Reading side-chain swaps in a nanobody against Immunity protein 45

The target is Immunity protein 45 of a polymorphic toxin system from Krasilnikovia cinnamomea.

Target sequence, possibly one domain of the protein: MPEKDGTVKHQGKVATPRVSAAAWTELTGYRAEYLSRGTVLRCPADYPYESVVDFLLIEDLESPSGFSLLVATGYKAGITLVRLPAEALLLRDGIRAVDRAWLVANWNAWIYERGPEGVLVAENYLAIDDPGDRDHG

Starting nanobody binder, numbered sequentially: QVQLVESGGGLVQPGGSLRLSCAASGSISSLFAVGWYRQAPGEQRESVASMLALGRTEYADSVKGRFTISRDNAKNTVALQMNSLKPEDTAVYYCHARQQRRAKDYDYWGQGTQVTVSS

The two are predicted to dock like this:
């Protein structure tokens, strides 16, 4: 495989030069006090998920907090993972969002047995704007 | 876990009223749906009234206008106000709640309280 063909290889902190990759940070070290609609949580996983599964934070009028997590990747994609309880809701300065501290503290009881350590957060998925610029994974 | 305990059942004359109450051991603010089902002898259990977490209510056609579901987050209770009772309302009434977490639906049921409408 030629090294000079411009194929972007997997590297730690190096972002794709044409389209910014999602900026992943650890959930337990995330600076914001809250997570907004559209946030992605990337979680190490086991069967019935793949080795990694993404959960998408969505607005859900049937959820006590107004928010749910949706399984966003793999064989289980499309399943509602959790309807977050009212205690997960943070209201601050007109913002409605999910309380990060609650999520970390209640991760294993409400979300998944693996975590909250090792869970990564991104503010959203980014659409691909150049179809010729694809990763192998 | 959530445990549900009903109260308020009993014997009442047609046209009378009863108020059922359901106490929850966990916070009802963690439940995305709460409601009441009933089952008469030899019948299938049927939904009577339900309330979603944000307050949307649904009622069986047979009870609309006569029954009102409510909840009190401070008292951690769900109630069913039953007015204009008819003999066909005779049944065991069950408190029901749903919670969704860890990719599973959890259904919680009370033990039931008997309502008998008889002259």
């Amino acid at each position: 495989m030629p090294e000079k063909d411009g194929t972007v290889k997997h590297q730690g902190k190096v972002a794709t030069p044409r389209v910014s990759a999602a900026a992943w940070t650890e959930l337990t070290g995330y600076r914001a006090e809250y997570l907004s609609r559209g946030t992605v949580l990337r979680c190490p996983a086991d069967y019935p998920y793949e080795s990694v599964v993404d959960f998408l934070l969505i607005e859900d009028l049937e959820s006590p907090s107004g928010f749910s997590l949706l399984v966003a990747t793999g064989y289980k994609a499309g399943i509602t993972l959790v309807r977050l309880p009212a205690e997960a809701l943070l209201l601050r300065d007109g913002i409605r969002a999910v309380d990060r501290a609650w999520l970390v503290a209640n991760w294993n009881a409400w979300i998944y047995e693996r975590g909250p350590e090792g869970v990564l957060v991104a503010e959203n998925y980014l659409a691909i704007d150049d179809p010729g610029d694809r990763d192998h994974g | 876990q959530v445990q549900l305990v009903e109260s308020g059942g009993g014997l009442v004359q047609p046209g009378g009223s009863l108020r059922l109450s359901c106490a929850a051991s966990g916070s009802i603010s963690s439940l995305f749906a709460v409601g009441w089902y009933r089952q008469a002898p030899g019948e299938q259990r049927e939904s009577v009234a339900s309330m979603l977490a944000l307050g949307r209510t649904e009622y069986a056609d047979s009870v609309k206008g006569r029954f009102t579901i409510s909840r009190d987050n401070a008292k951690n209770t769900v109630a069913l106000q039953m007015n204009s009772l008819k003999p066909e309302d005779t049944a065991v009434y069950y408190c029901h709640a749903r919670q969704q977490r860890r990719a599973k639906d959890y259904d919680y049921w009370g033990q039931g309280t008997q309502v008998t409408v008889s002259s």

All structures and binding effects here are predicted by computer, and none is measured in an experiment.

1. What does L31P+R102N do to the starting binder? L31 in CDR1 grazes target P64. R102 in CDR3 hydrogen-bonds to the backbone of target L81, N108 and W110 and lies against A109, W110, I111 and E113. Result: A large predicted loss. The candidate cannot be placed reliably on the target. Asparagine probably lacks arginine's reach, though proline may also distort CDR1.

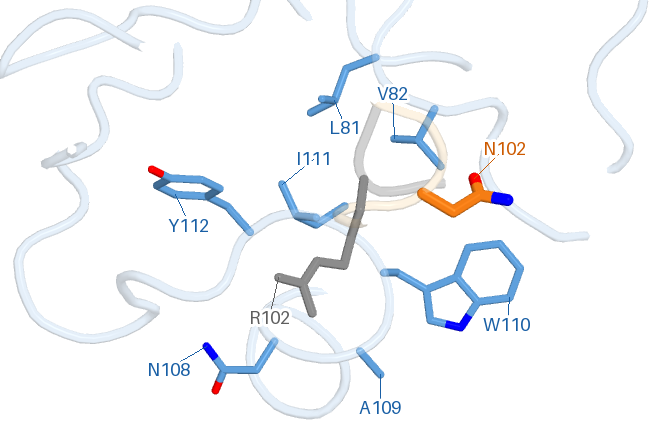
R102N near target L81, N108 and W110, with the old side chain gray, the new one orange and target residues blue. Dashes in these pictures mark polar contacts in a single prediction; the text counts only contacts that most of the models share.

2. How does S30D+Q100L fare? Binder S30 rests against target W110, while Q100 in CDR3 contacts and hydrogen-bonds to both T80 and R83. Result: Predicted affinity falls sharply, and no dependable binding geometry emerges. Leucine cannot make glutamine's side-chain hydrogen bonds, a plausible cause, but this pair does not separate the swaps.

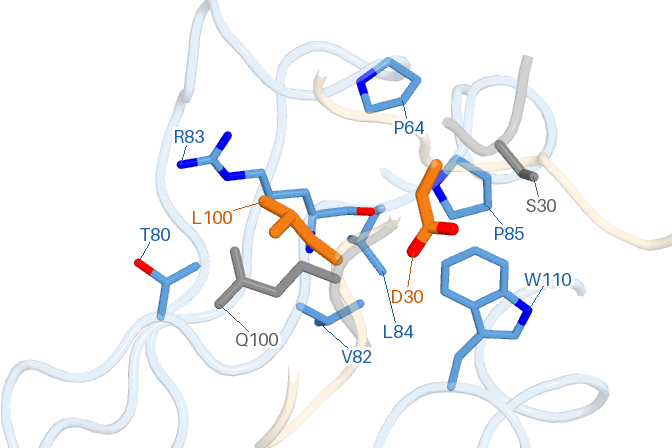
Q100L and S30D, overlaid on the earlier pose, near target T80, R83 and W110.

3. What follows from S30R+A53F? Binder S30 touches target W110, and A53 in CDR2 sits against P64 in a target loop. Result: The pair is predicted to weaken binding. The candidate's placement is uncertain. Both swaps add considerable bulk, so crowding at either site is possible.

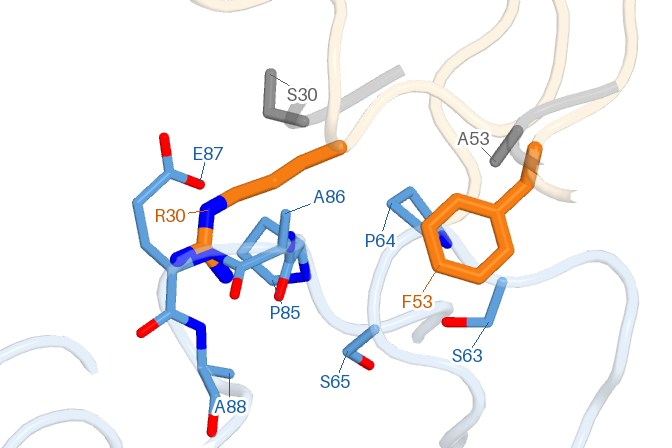
A53F and S30R, overlaid on the earlier pose, near target P64, P85 and E87.

4. What happens with R101E alone? This CDR3 arginine lies against target W110 and hydrogen-bonds to the backbone of A109. Result: Predicted affinity decreases steeply, leaving no trustworthy pose. Arginine's long, positive side chain probably suits the tryptophan ring and nearby backbone oxygens better than a shorter, negative one.

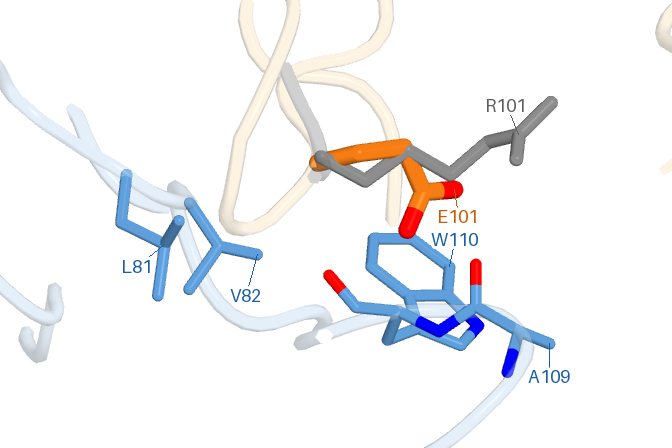
R101E, overlaid on the earlier pose, near target A109 and W110.

5. What is the effect of S30K+F32L+R102E? In CDR1, S30 meets target W110 and F32 meets P64 and R83. Binder R102 reaches from target L81 across the N108 to E113 stretch. Result: The swaps are expected to reduce affinity greatly. No convincing complex is found. Glutamate at 102 could repel target E113, although losing the ring at 32 or adding lysine at 30 may also matter.

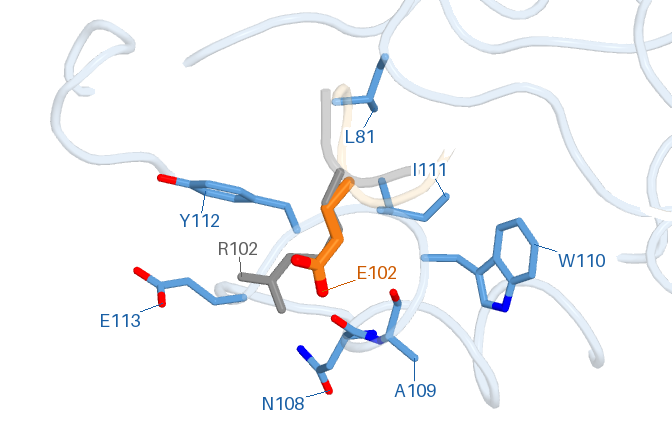
R102E, overlaid on the earlier pose, near target W110, I111 and E113.

6. Where does F32Y+L52I+Q100L lead? Binder F32 contacts target P64 and R83, L52 in CDR2 contacts E62, and Q100 bonds to T80 and R83. Result: A large predicted loss, with the binding position unresolved. Q100L is shared with candidate 2, adding to the suspicion that this site needs a polar side chain.

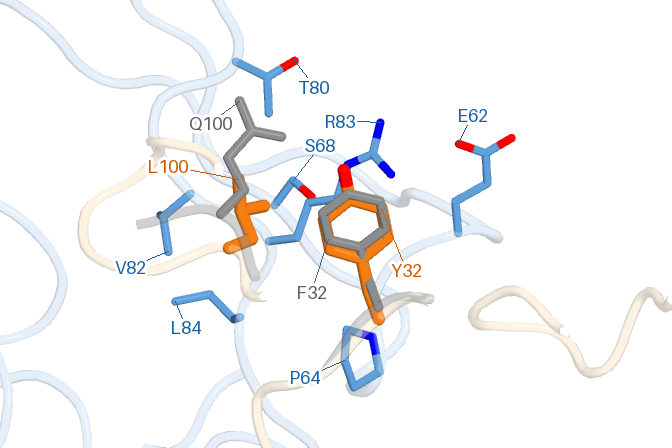
Q100L and F32Y, overlaid on the earlier pose, near target P64, T80 and R83.

7. How does A53G+A103G compare? Binder A53 touches target P64. A103 in CDR3 lies against L81 in a target strand and shares a backbone hydrogen bond with it. Result: Predicted affinity rises, and this candidate becomes the running best. G53 skims target L61 through P64, while G103 keeps the backbone bond and gives up the side-chain contact. Glycine may let the loops settle more comfortably, but neither swap can be credited separately.

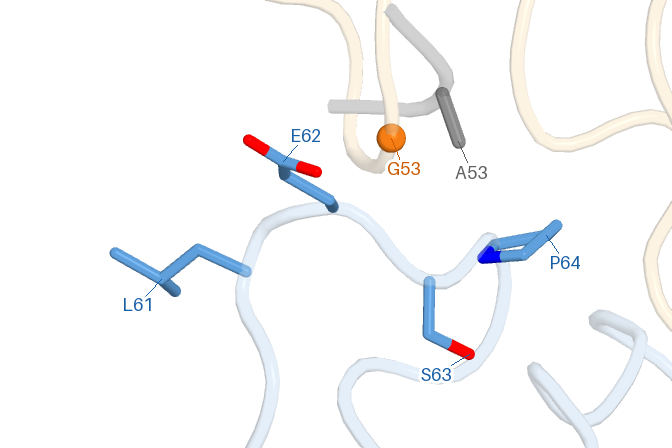
A53G beside target L61, E62, S63 and P64.

8. What does L31I do to the running best? Binder L31 has only a glancing contact with target P64. Result: It is predicted to weaken binding and is dropped. I31 brushes P64 in much the same way, so the contacts do not explain the difference.

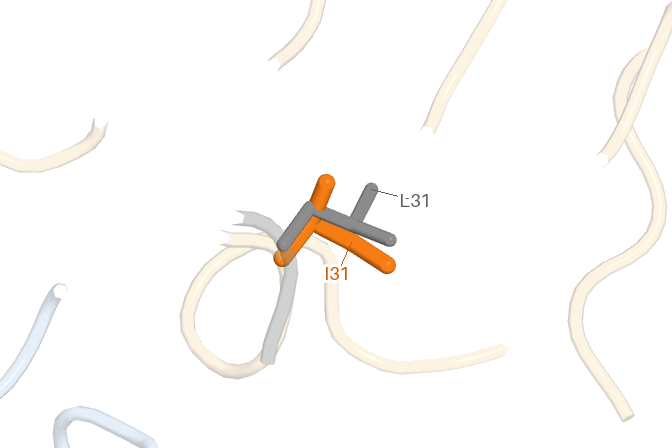
L31I, with no target residue close enough to be drawn.

9. What comes of Q99Y+R101Q? Both of these CDR3 residues lean on W110 in a target helix. Result: Predicted affinity falls a long way, and the model settles on no reliable pose. As in candidate 4, replacing R101 may be costly, though a bulky tyrosine at 99 could also disturb the fit.

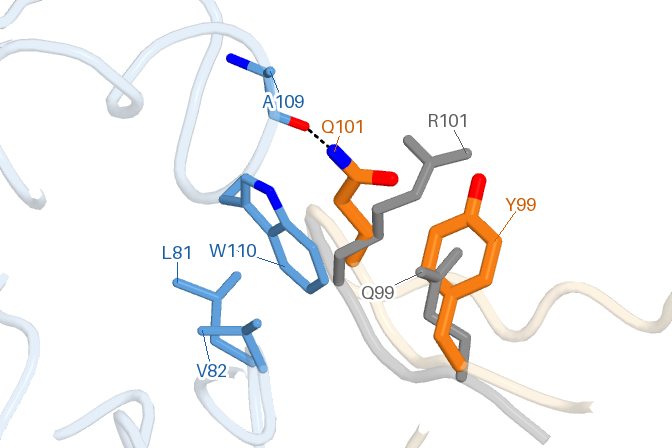
R101Q and Q99Y near target A109 and W110.

10. How does R101I+G103A perform? Binder R101 rests on target W110, and G103 is linked to L81 backbone to backbone. Result: The pair is expected to reduce affinity substantially. I101 still touches W110 and A103 keeps the bond while regaining side-chain contact with L81, but binder Q99 loses its hold on W110. Greasy contact at 101 seems a poor substitute for arginine, though undoing the glycine at 103 may contribute.

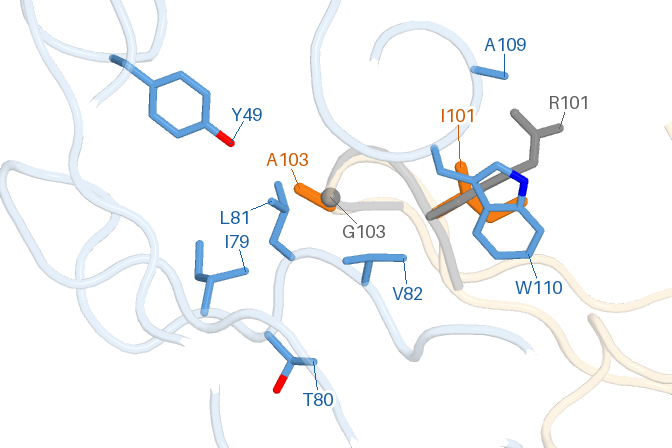
R101I and G103A near target L81, A109 and W110.

11. What is the effect of L54G? In the running best, this CDR2 leucine lies against target G66. Result: Predicted affinity is essentially unchanged, so the running best keeps L54. G54 lightly touches target L61, E62 and S63. Meanwhile, binder L52 gains contact with E62 and G53 forms a backbone hydrogen bond to it, perhaps offsetting the missing side chain.

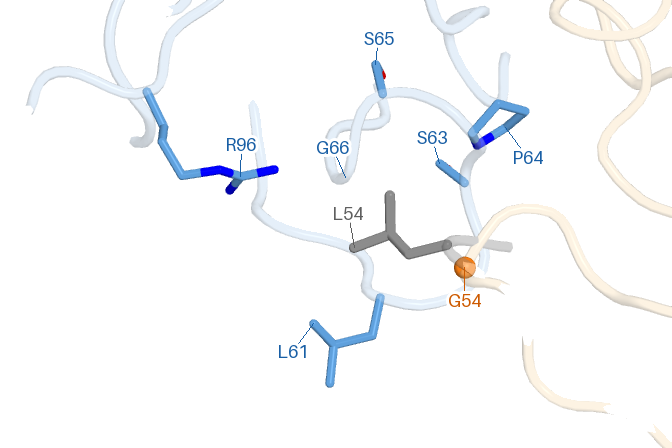
L54G near target L61, S63 and G66.

12. What happens with S30D+L31F+F32Y in CDR1? Binder S30 contacts target W110, L31 grazes P64, and F32 lies against P64 and R83. Result: A predicted gain, and all three swaps enter the running best. The new residues keep the same partners, D30 sits near the like-charged target E87, and binder Q99 loses its close contact with W110. These contacts offer no clear reason for the gain, and no swap is isolated. Still, S30D and F32Y are tolerated here, pointing further toward Q100L in candidates 2 and 6.

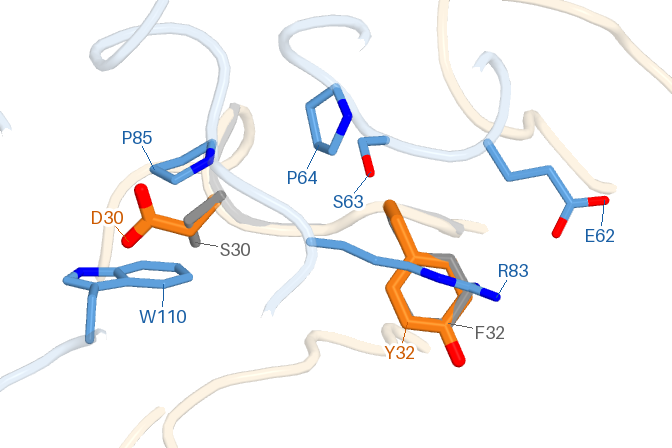
F32Y and S30D near target P64, R83 and W110.

13. How does R101P fare? Binder R101 still rests against target W110. Result: Predicted affinity decreases dramatically, and the candidate has no well-defined position on the target. Proline removes arginine's length and charge and constrains the backbone, any of which could unsettle CDR3.

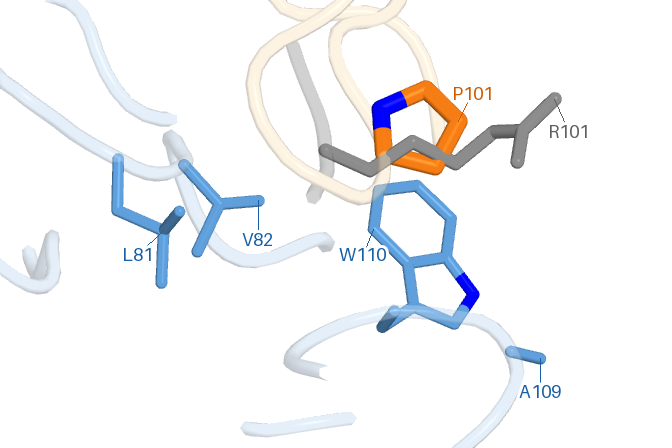
R101P near target L81, A109 and W110.

14. What does L52I change? In the running best, this CDR2 leucine makes no lasting contact with the target. Result: The swap is expected to enhance affinity and joins the running best. I52 lies against target E62, and binder L54 gains a backbone hydrogen bond with L61. Isoleucine branches closer to the backbone, which may seat CDR2 better along this target loop.

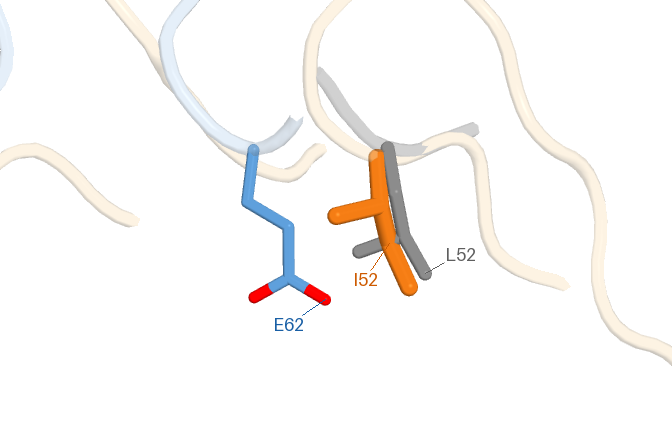
L52I beside target E62.

15. What follows from L54I? Binder L54 now meets target L61 through a backbone hydrogen bond. Result: Predicted affinity stays about level, and the swap is not carried forward. I54 keeps the bond and adds side-chain contact with L61. Together with the glycine result, this suggests that the side chain at 54 matters little.

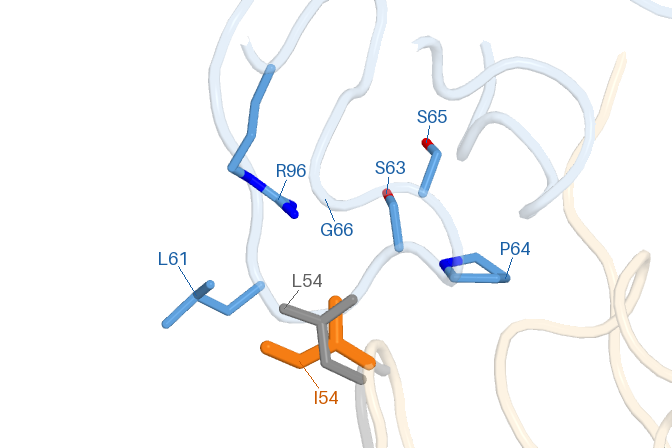
L54I near target L61, S63 and G66.

16. What is the effect of A33I+Q99L+R101P? Binder A33 in CDR1 has no persistent target contact, Q99 just brushes target W110, and R101 lies against it. Result: The swaps are predicted to weaken binding severely, with no credible pose. R101P alone brings a large predicted loss in candidate 13, so little can be learned about the other two.

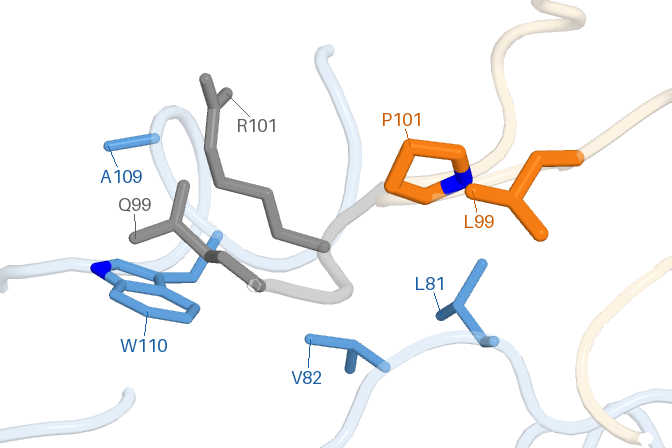
R101P and Q99L near target A109 and W110.

The best design overall is candidate 14, carrying S30D+L31F+F32Y+L52I+A53G+A103G. It shows a large predicted gain over the start, and its modelled interface is moderately confident.

Final binder sequence: QVQLVESGGGLVQPGGSLRLSCAASGSISDFYAVGWYRQAPGEQRESVASMIGLGRTEYADSVKGRFTISRDNAKNTVALQMNSLKPEDTAVYYCHARQQRRGKDYDYWGQGTQVTVSS

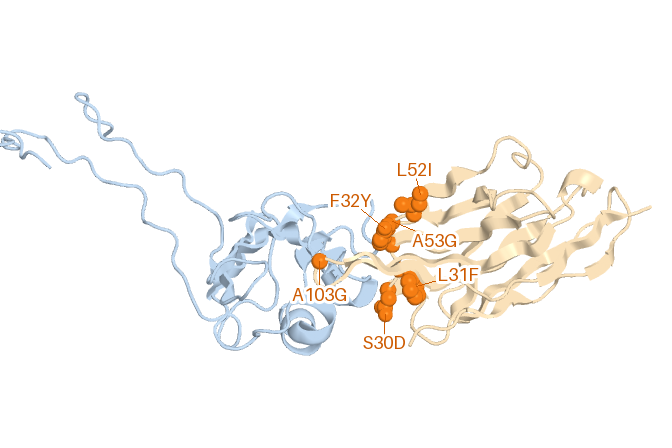
The final complex, with the target pale blue, the binder pale orange and side chains that differ from the start as orange spheres.

For this target, the predictions favor keeping the polar core of binder CDR3. Q100 hydrogen-bonds to target T80 and R83. R101 rests on W110, while R102 spans the N108 to E113 stretch and forms a salt bridge with E113. G103 holds the L81 backbone without needing a side chain. The case for arginine is clearest at 101, since positions 100 and 102 are changed only alongside other swaps.

Around that core, the predictions favor isoleucine at binder 52 against target E62, which also forms a salt bridge with binder R56, and a small residue at 53. Position 54 bonds to the L61 backbone and appears tolerant. In CDR1, they favor D30, F31 and Y32 as a set, with an aromatic ring at 32 against target P64 and R83, while binder S29 bonds to the A86 backbone.

The binder swaps to avoid on these predictions are glutamate or proline at 101 and isoleucine at 31. With less certainty, the same goes for other replacements of the two CDR3 arginines, leucine at 100, and bulky residues added together at 30 and 53.